The target was the twin-arginine translocation pathway signal protein from Phyllobacteriaceae.

Target sequence: MSLALSRRSFLASASAAAVVATMPAGGAALAASPASAPAAVLPAFVVGTPGEYDWHAYVAENAEQAFRMWVQDRGDDECEFDPEFVTRMPAWDGRDPDTIRPADWLRADLGHCCERCGYETHSDSGAQIVAGEVVCEECLTFADRVLCDPEDALDDLINRIADEGEEDTREWLEGAGHWRLAEADLWPKALAAVAAGDAA

Starting nanobody, numbered sequentially along the chain: EVQLVESGGGLVQPGGSLTLSCAASGFTSGILLMAWYRQAPGKKRELVAGVLISGSTGYMDSVKGRFTISRDNAKNSVYLQMNSLRAEDTAVYYCAAEVSDSSANLDSYWGQGTLVTVSS

The two are predicted to dock like this:
């Protein structure tokens, strides 16, 4: 079953799953007045079931409050606080959860969803941040790879030439309009690597 | 407004040296490739050298060992150091930039060209 393998891969790399950070929609009708004491910078947390894909970002006074917010968002009956469900995220302190983008999750070594196809993904699965957006390995184009990780672009060429041959790989680049990105540098290097037997 | 401005072309004797410069302005995203192309009279435009955003470089065989391309990402500028110039290097040299738009298509931008003449 594909879900178990995907979740295992994500969980083995980090304490989080691929989840879109959202503001608590219906429950955020705060009655806070301007006359309240200035809010301290609230700590940020990721809350979710260990080993599952139900994690969300919260800002709260403490871990127990973040956990209760997560339980409430799920519609579950109240349950006892479990600190294994809560991970501190200092890099997001004081941020509005609605401003935490998929790329912020990936930069924190957490999973998220590909912004082109919607599939859950992680950097360990080949996901990249392309112009501020999370893109899974299946959705990455050659131009994307050149922009984000030229060594990965070179490896992709090496493997394609080894698997499909030089002519078919060149036709693929030309058909996508990407040949000029490879022509001067990556293509000669890929040919040399294949000739040396460096294909994975 | 996107612009590529070349400079450094001119007349030089065989065996001489020349440095071409190209400054890019008005780009809002990273430039994946900056490259020099050349076109001699009656010939097709051909790639001379290219440098990726990473700094990785490549050259066509006819100029390897004589030409060096370099790039300053902070200034969005590319340079072509041409040494040991030969008569067959006489051409109009064009700066080119390749930029990925939001849909992963490439947009190509070209300078106006700068003439290099290698003549005794």

None of these binders was made or assayed; all structures and binding effects were predicted.

The first mutant was G50E/S56G, both in the binder's CDR2. G50 had grazed target A184, and S56 had hydrogen-bonded to target D185 and K189. My guess from the predictions was that the pair weakened binding, so the starting design remained the incumbent, the best so far. The mutant could not be placed reliably on the target. Either the loss of the serine hydroxyl or a new acid near target D185 could have been responsible.

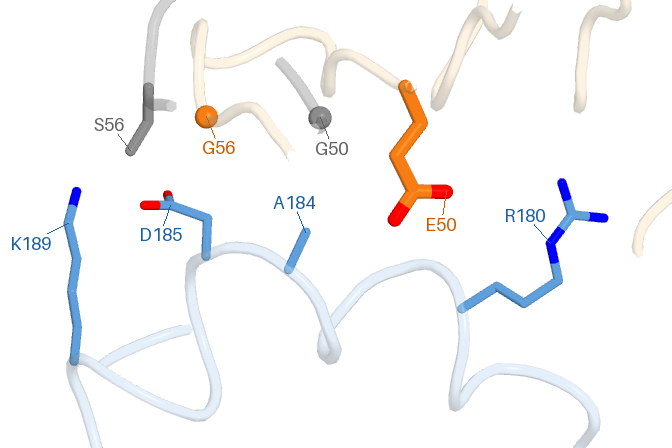
G50E/S56G with target R180, A184, D185 and K189, showing old side chains in gray, new ones in orange and target residues in blue. These views use one predicted model apiece and draw its polar contacts as dashes; only those that persist from model to model count as bonds in the text.

G58L/L106T changed a CDR2 glycine that brushed target loop residues A184 and D185, and a CDR3 leucine that rested against target H178 and L181. Binding-wise, the mutant was predicted to be severely impaired. Its position on the target was uncertain. Crowding at 58 and lost hydrophobic contact at 106 were both plausible, but could not be told apart.

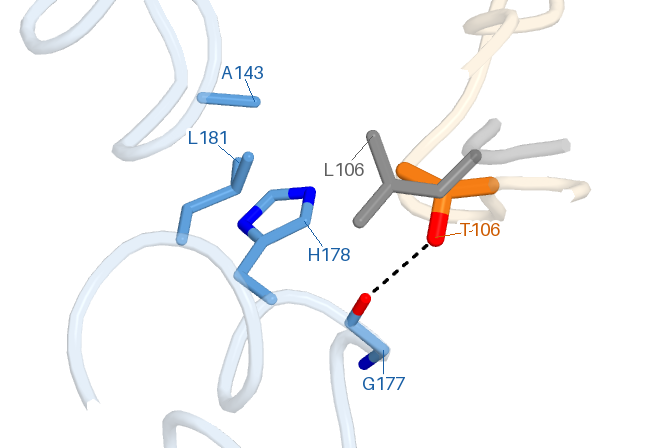
L106T with target A143, G177, H178 and L181.

G58K/E98W replaced the same glycine along with E98 in CDR3, which lay against target R180 and L181 and formed a salt bridge with the arginine. Predicted outcome: binder likely far looser than the incumbent. No dependable complex emerged. Tryptophan removed a charge complementary to target R180, though added bulk at either site may also have mattered.

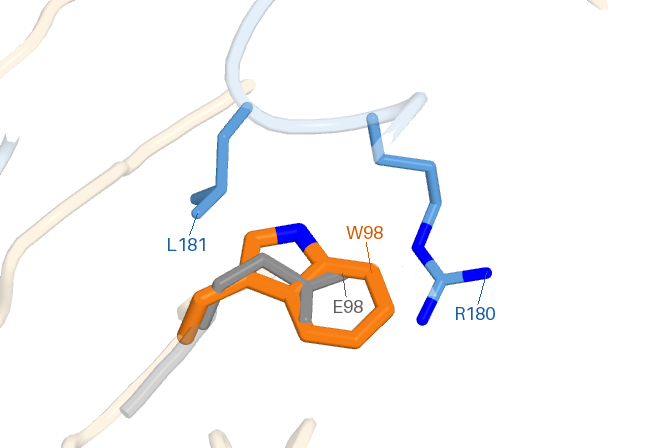
E98W laid onto the earlier design's pose, with target R180 and L181.

I53S altered a CDR2 residue that made only light contact with V146 and L147 on a target helix. My reading of the prediction was that it greatly weakened binding. The model gave no trustworthy placement. So slight a contact hardly explained the loss; perhaps isoleucine also supported the shape of CDR2 in a way a small polar residue could not.

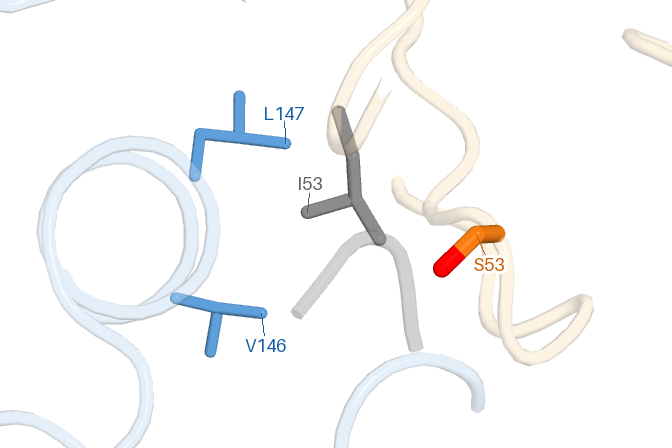
I53S beside target V146 and L147.

G58M changed only the glycine that skimmed target A184 and D185. In modelled binding, this mutant was badly impaired. Its contacts could not be established, but a side chain at 58 had been enough to do the damage. I inferred that the target loop left little room there, or that the binder's backbone needed glycine.

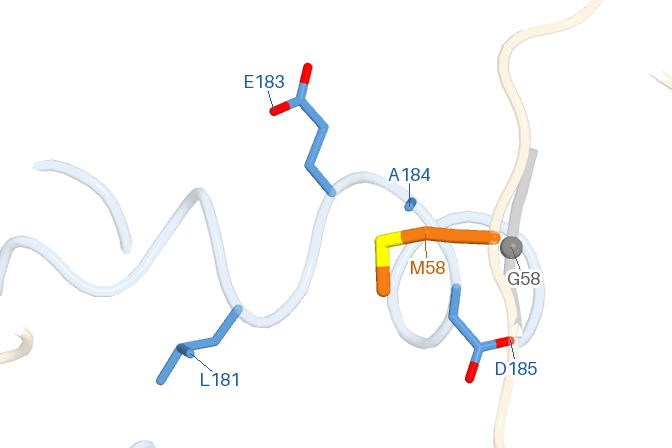
G58M laid onto the earlier design's pose, with target L181, E183, A184 and D185.

S108G removed a CDR3 serine that hydrogen-bonded to target R180. Computed outcome: binder likely much looser than the incumbent. No binding arrangement was well supported. The missing hydroxyl was one possible cause, but glycine may instead have made CDR3 too flexible to present its other residues to the target.

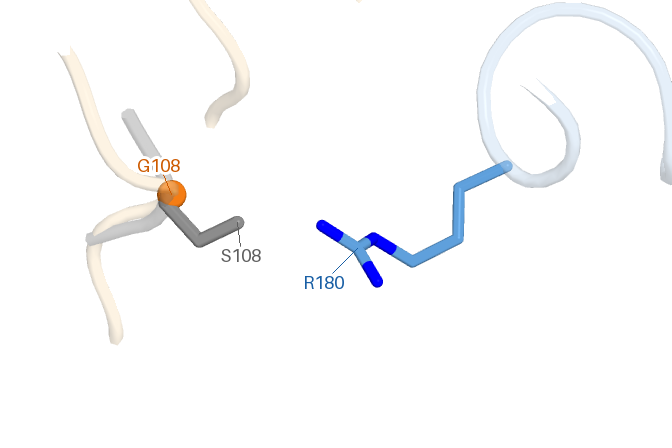
S108G laid onto the earlier design's pose, with target R180.

S54P replaced the CDR2 serine that sat against target P150. My guess, going by the model, was that it sharply weakened binding. The mutant found no convincing position. Proline restricts the backbone and lacks an amide hydrogen, so it may have distorted the CDR2 turn.

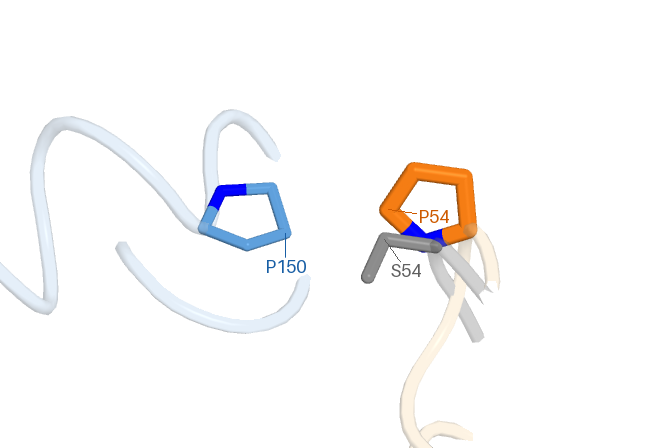
S54P laid onto the earlier design's pose, with target P150.

G50D put aspartate in place of the glycine that just reached target A184. Binding-wise, the mutant was predicted to be heavily impaired. There was no reliable complex to inspect. An acid here may have been cramped, shielded from water or repelled by target D185, any of which could also have applied to G50E.

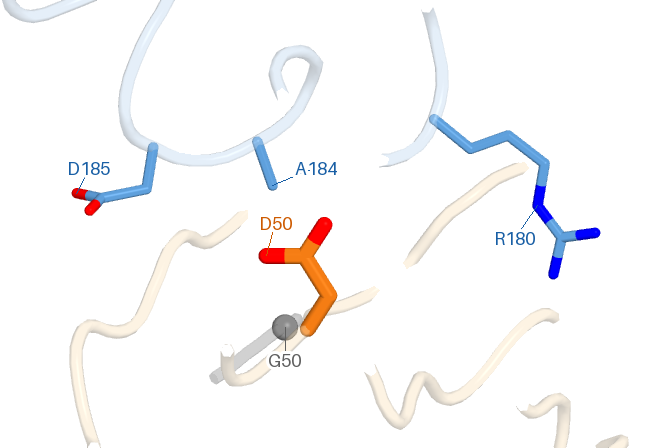
G50D with target R180, A184 and D185.

L33D/I53V changed two residues with glancing contacts: L33 in CDR1 with target R180 and L181, and I53 with target V146 and L147. Predicted outcome: binder likely far looser than the incumbent. The placement was unresolved. A charge at 33 might have been costly to bury despite the nearby arginine, but the shorter side chain at 53 could have shared the blame.

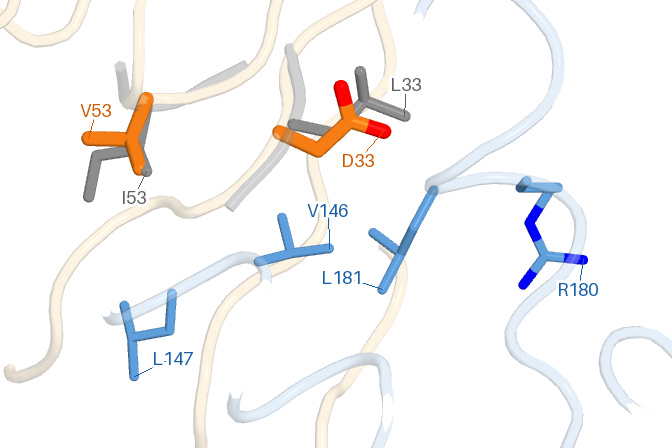
L33D/I53V laid onto the earlier design's pose, with target V146, L147, R180 and L181.

S56Y/G58N exchanged the serine bonded to target D185 and K189 and the glycine bordering target A184 and D185. I took the prediction to mean that the pair greatly weakened binding. Again no credible complex formed. Tyrosine probably could not reproduce serine's close hydrogen bonds, although G58M suggested that losing the glycine might have sufficed.

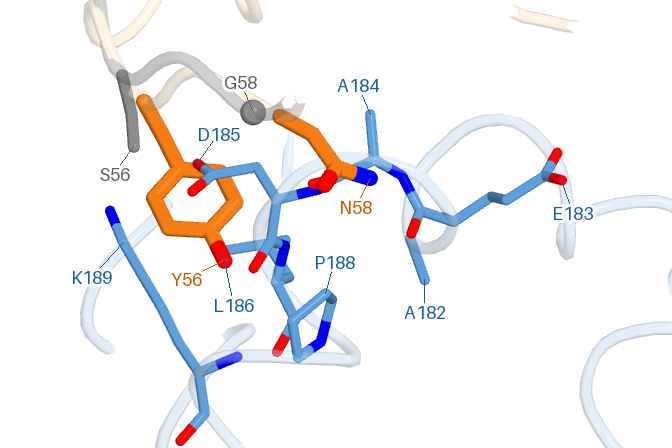
S56Y/G58N laid onto the earlier design's pose, with target A182, E183, A184, D185, L186, P188 and K189.

S29Y/S100L replaced two serines, in CDR1 and CDR3 respectively, neither in consistent contact with the target. Binding-wise, the mutant was predicted to be improved, and it became the incumbent. Y29 settled against A131 in a target loop, while L100 lightly met target L147. The larger side chains probably added hydrophobic contact at the rim of the interface, though neither could be credited alone.

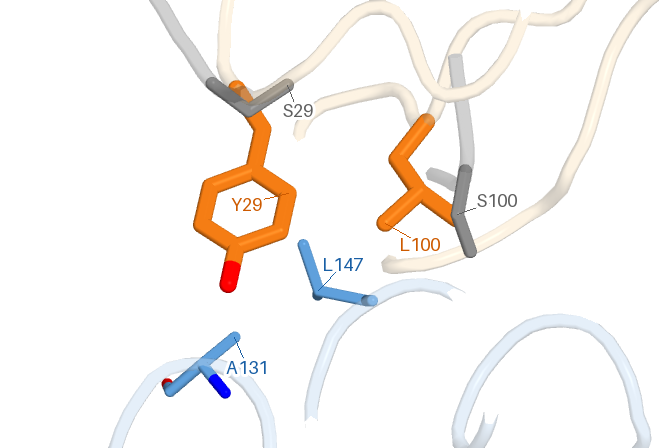
S29Y/S100L with target A131 and L147.

On that background, G58W/E98Q altered the glycine next to target A184 and D185 and the glutamate salt-bridged to target R180. Modelled outcome: binder likely far looser than the incumbent. The nanobody took a different pose, with W58 against target R7 and L11 near the N-terminus and Q98 making no lasting contact. Bulk at 58, lost charge at 98 or both may have made the original site unfavorable.

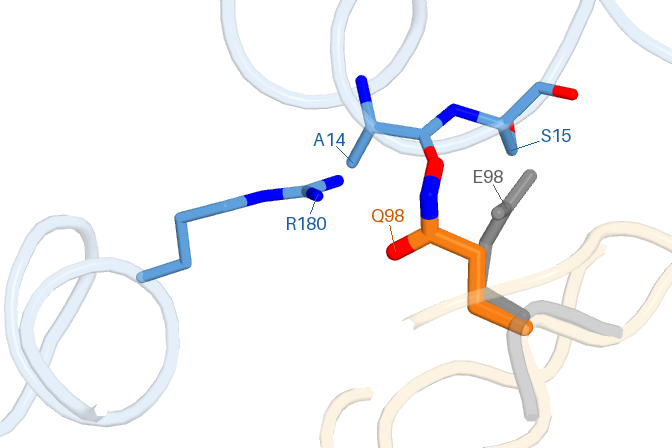
E98Q with the old binder laid onto the new pose, showing target A14, S15 and R180.

E98D shortened by one carbon the acid that lay against target R180 and L181. My guess from the predictions was that it strengthened binding, and it joined S29Y/S100L in the incumbent. D98 kept both contacts and the salt bridge. Binder Y37 gained a hydrogen bond to target E183, and the backbones of binder A97 and Y109 gained hydrogen bonds to target R180, while binder S108 lost its own. The shorter acid may have let the arginine settle closer to the CDR3 backbone. The S108 bond thus looked dispensable, favoring the flexibility explanation for S108G.

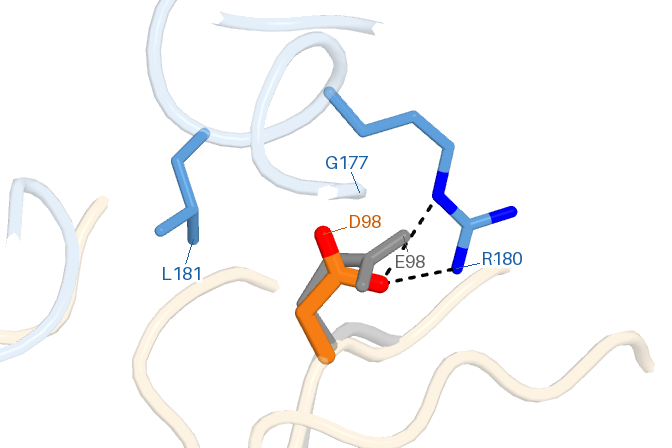
E98D with target G177, R180 and L181.

S56L/D98S replaced the serine bonded to target D185 and K189 and the aspartate paired with target R180. In predicted binding, the mutant was severely impaired. L56 leaned on target P150 instead, and S98 only grazed target R180 and L181. Binder S108 regained its hydrogen bond, but binder Y29, Y37 and L52 lost their respective interactions with target A131, E183 and L186. Giving up polar partners at two sites probably unsettled the wider interface.

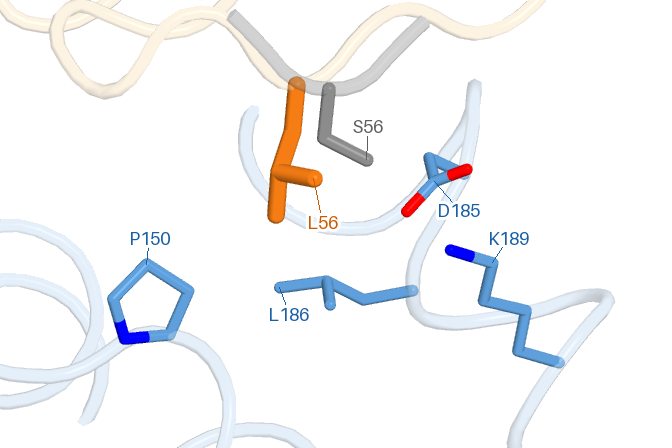
S56L with target P150, D185, L186 and K189.

A96W enlarged a residue at the base of CDR3 that had scarcely reached target R180. Predicted outcome: binder likely looser than the incumbent. W96 pressed against that arginine, and binder Y29 added contacts with target V130 and E133, including a hydrogen bond to the latter. However, binder Y37 lost its contact with target R180 and its bond to target E183, and binder L47 also left E183. The indole seemed to have gained its place at the framework's expense.

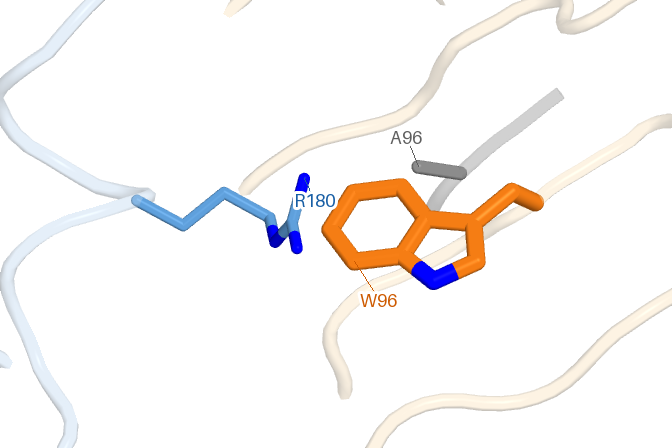
A96W beside target R180.

G50V/G58H gave side chains to both glycines that skirted target A184. My reading of the model was that the pair greatly weakened binding. V50 still only brushed that alanine, while H58 lay against it. Binder Y29, L100 and S108 picked up interactions with target V130, A143 and R180 respectively, but binder Y37 lost its bond to target E183, and binder L47 came away from target E183 and A184. The added bulk probably held this stretch of the target off the framework.

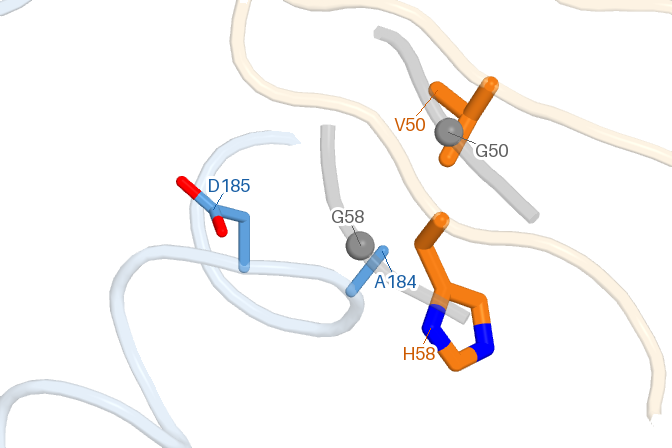
G50V/G58H with target A184 and D185.

G50Y/D98W put aromatic rings in place of the glycine near target A184 and the acid that met target R180 and L181. Binding-wise, the mutant was computed to be badly impaired. It had no well-defined placement. Crowding and loss of the negative charge were both consistent with earlier mutants, but their shares remained unknown.

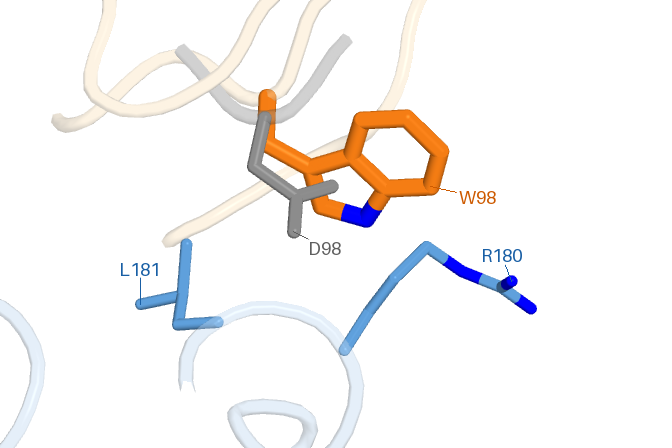
D98W with target R180 and L181.

G30R/D98E changed a CDR1 glycine with no persistent target contact and returned the aspartate salt-bridged to target R180 to glutamate. Predicted outcome: binder likely tighter than the incumbent, so both mutations were kept. R30 lay against target L147, and binder Y29 gained contact with that leucine and a hydrogen bond to the backbone of target A131. E98 touched target R180 and L181 without a salt bridge, and target R180 also lost its contact with binder L33 and its bonds to the binder backbone at A97 and Y109. The gains around CDR1 apparently outweighed these losses, perhaps because arginine's long aliphatic stem helped cover the leucine.

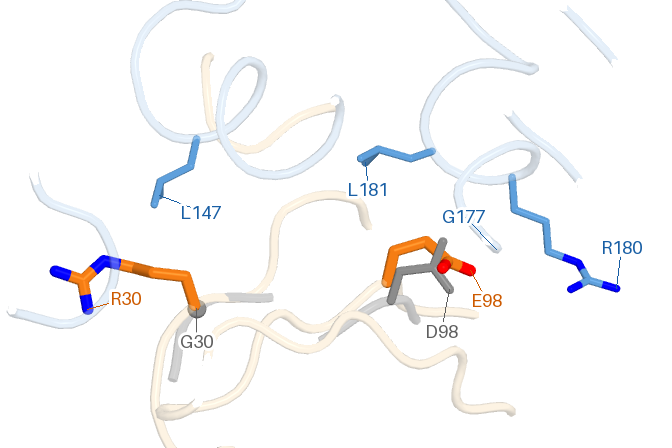
G30R/D98E with target L147, G177, R180 and L181.

The best design overall was therefore S29Y/G30R/S100L, with E98 as at the start. It ranked far above the starting nanobody in predicted binding, and its interface was modelled with confidence. Only G30R separated it from the earlier S29Y/S100L incumbent, which supported a benefit from R30 when 98 was glutamate.

Final sequence: EVQLVESGGGLVQPGGSLTLSCAASGFTYRILLMAWYRQAPGKKRELVAGVLISGSTGYMDSVKGRFTISRDNAKNSVYLQMNSLRAEDTAVYYCAAEVLDSSANLDSYWGQGTLVTVSS

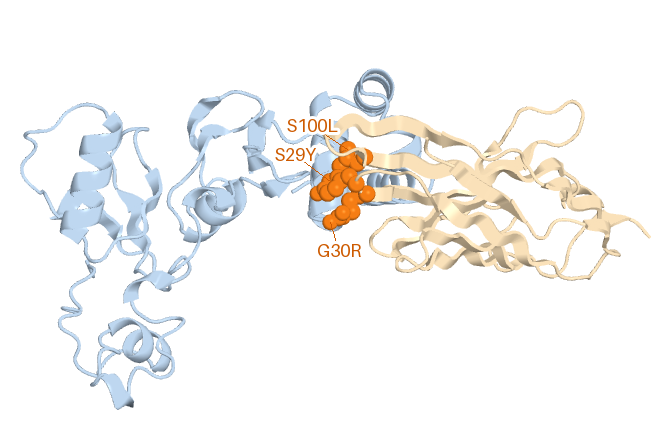
The whole final complex, with the target in pale blue, the binder in pale orange and side chains that differ from the start as orange spheres.

Taken together, the predictions favored a binder that covered the target's helical hydrophobic surface at A143, L147 and L181. Binder leucines 32, 33 and 106 served that patch, and large side chains at 29, 30 and 100 (tyrosine, arginine and leucine) extended the cover around target L147. Binder L47 lay against target E183 and A184, and binder L52 against target L186.

On the polar side, the predictions favored serine at binder 56 for hydrogen bonds to target D185 and K189, and an acid at binder 98 beside target R180, which binder W110 also contacted. Aspartate ranked above glutamate in the direct comparison, yet the best design carried glutamate without a salt bridge. The need for serine and for an acid remained tentative, since each was removed only alongside another mutation.

The predictions also favored keeping binder positions 50 and 58 as glycine, facing the target loop at A184 and D185, and keeping 96 small. The changes to avoid were side chains at those glycines, tryptophan at 96, and mutations that might disturb the binder's loops, namely I53S, S54P and S108G. Added bulk was favored at the rim, where the original residues had made no steady contact.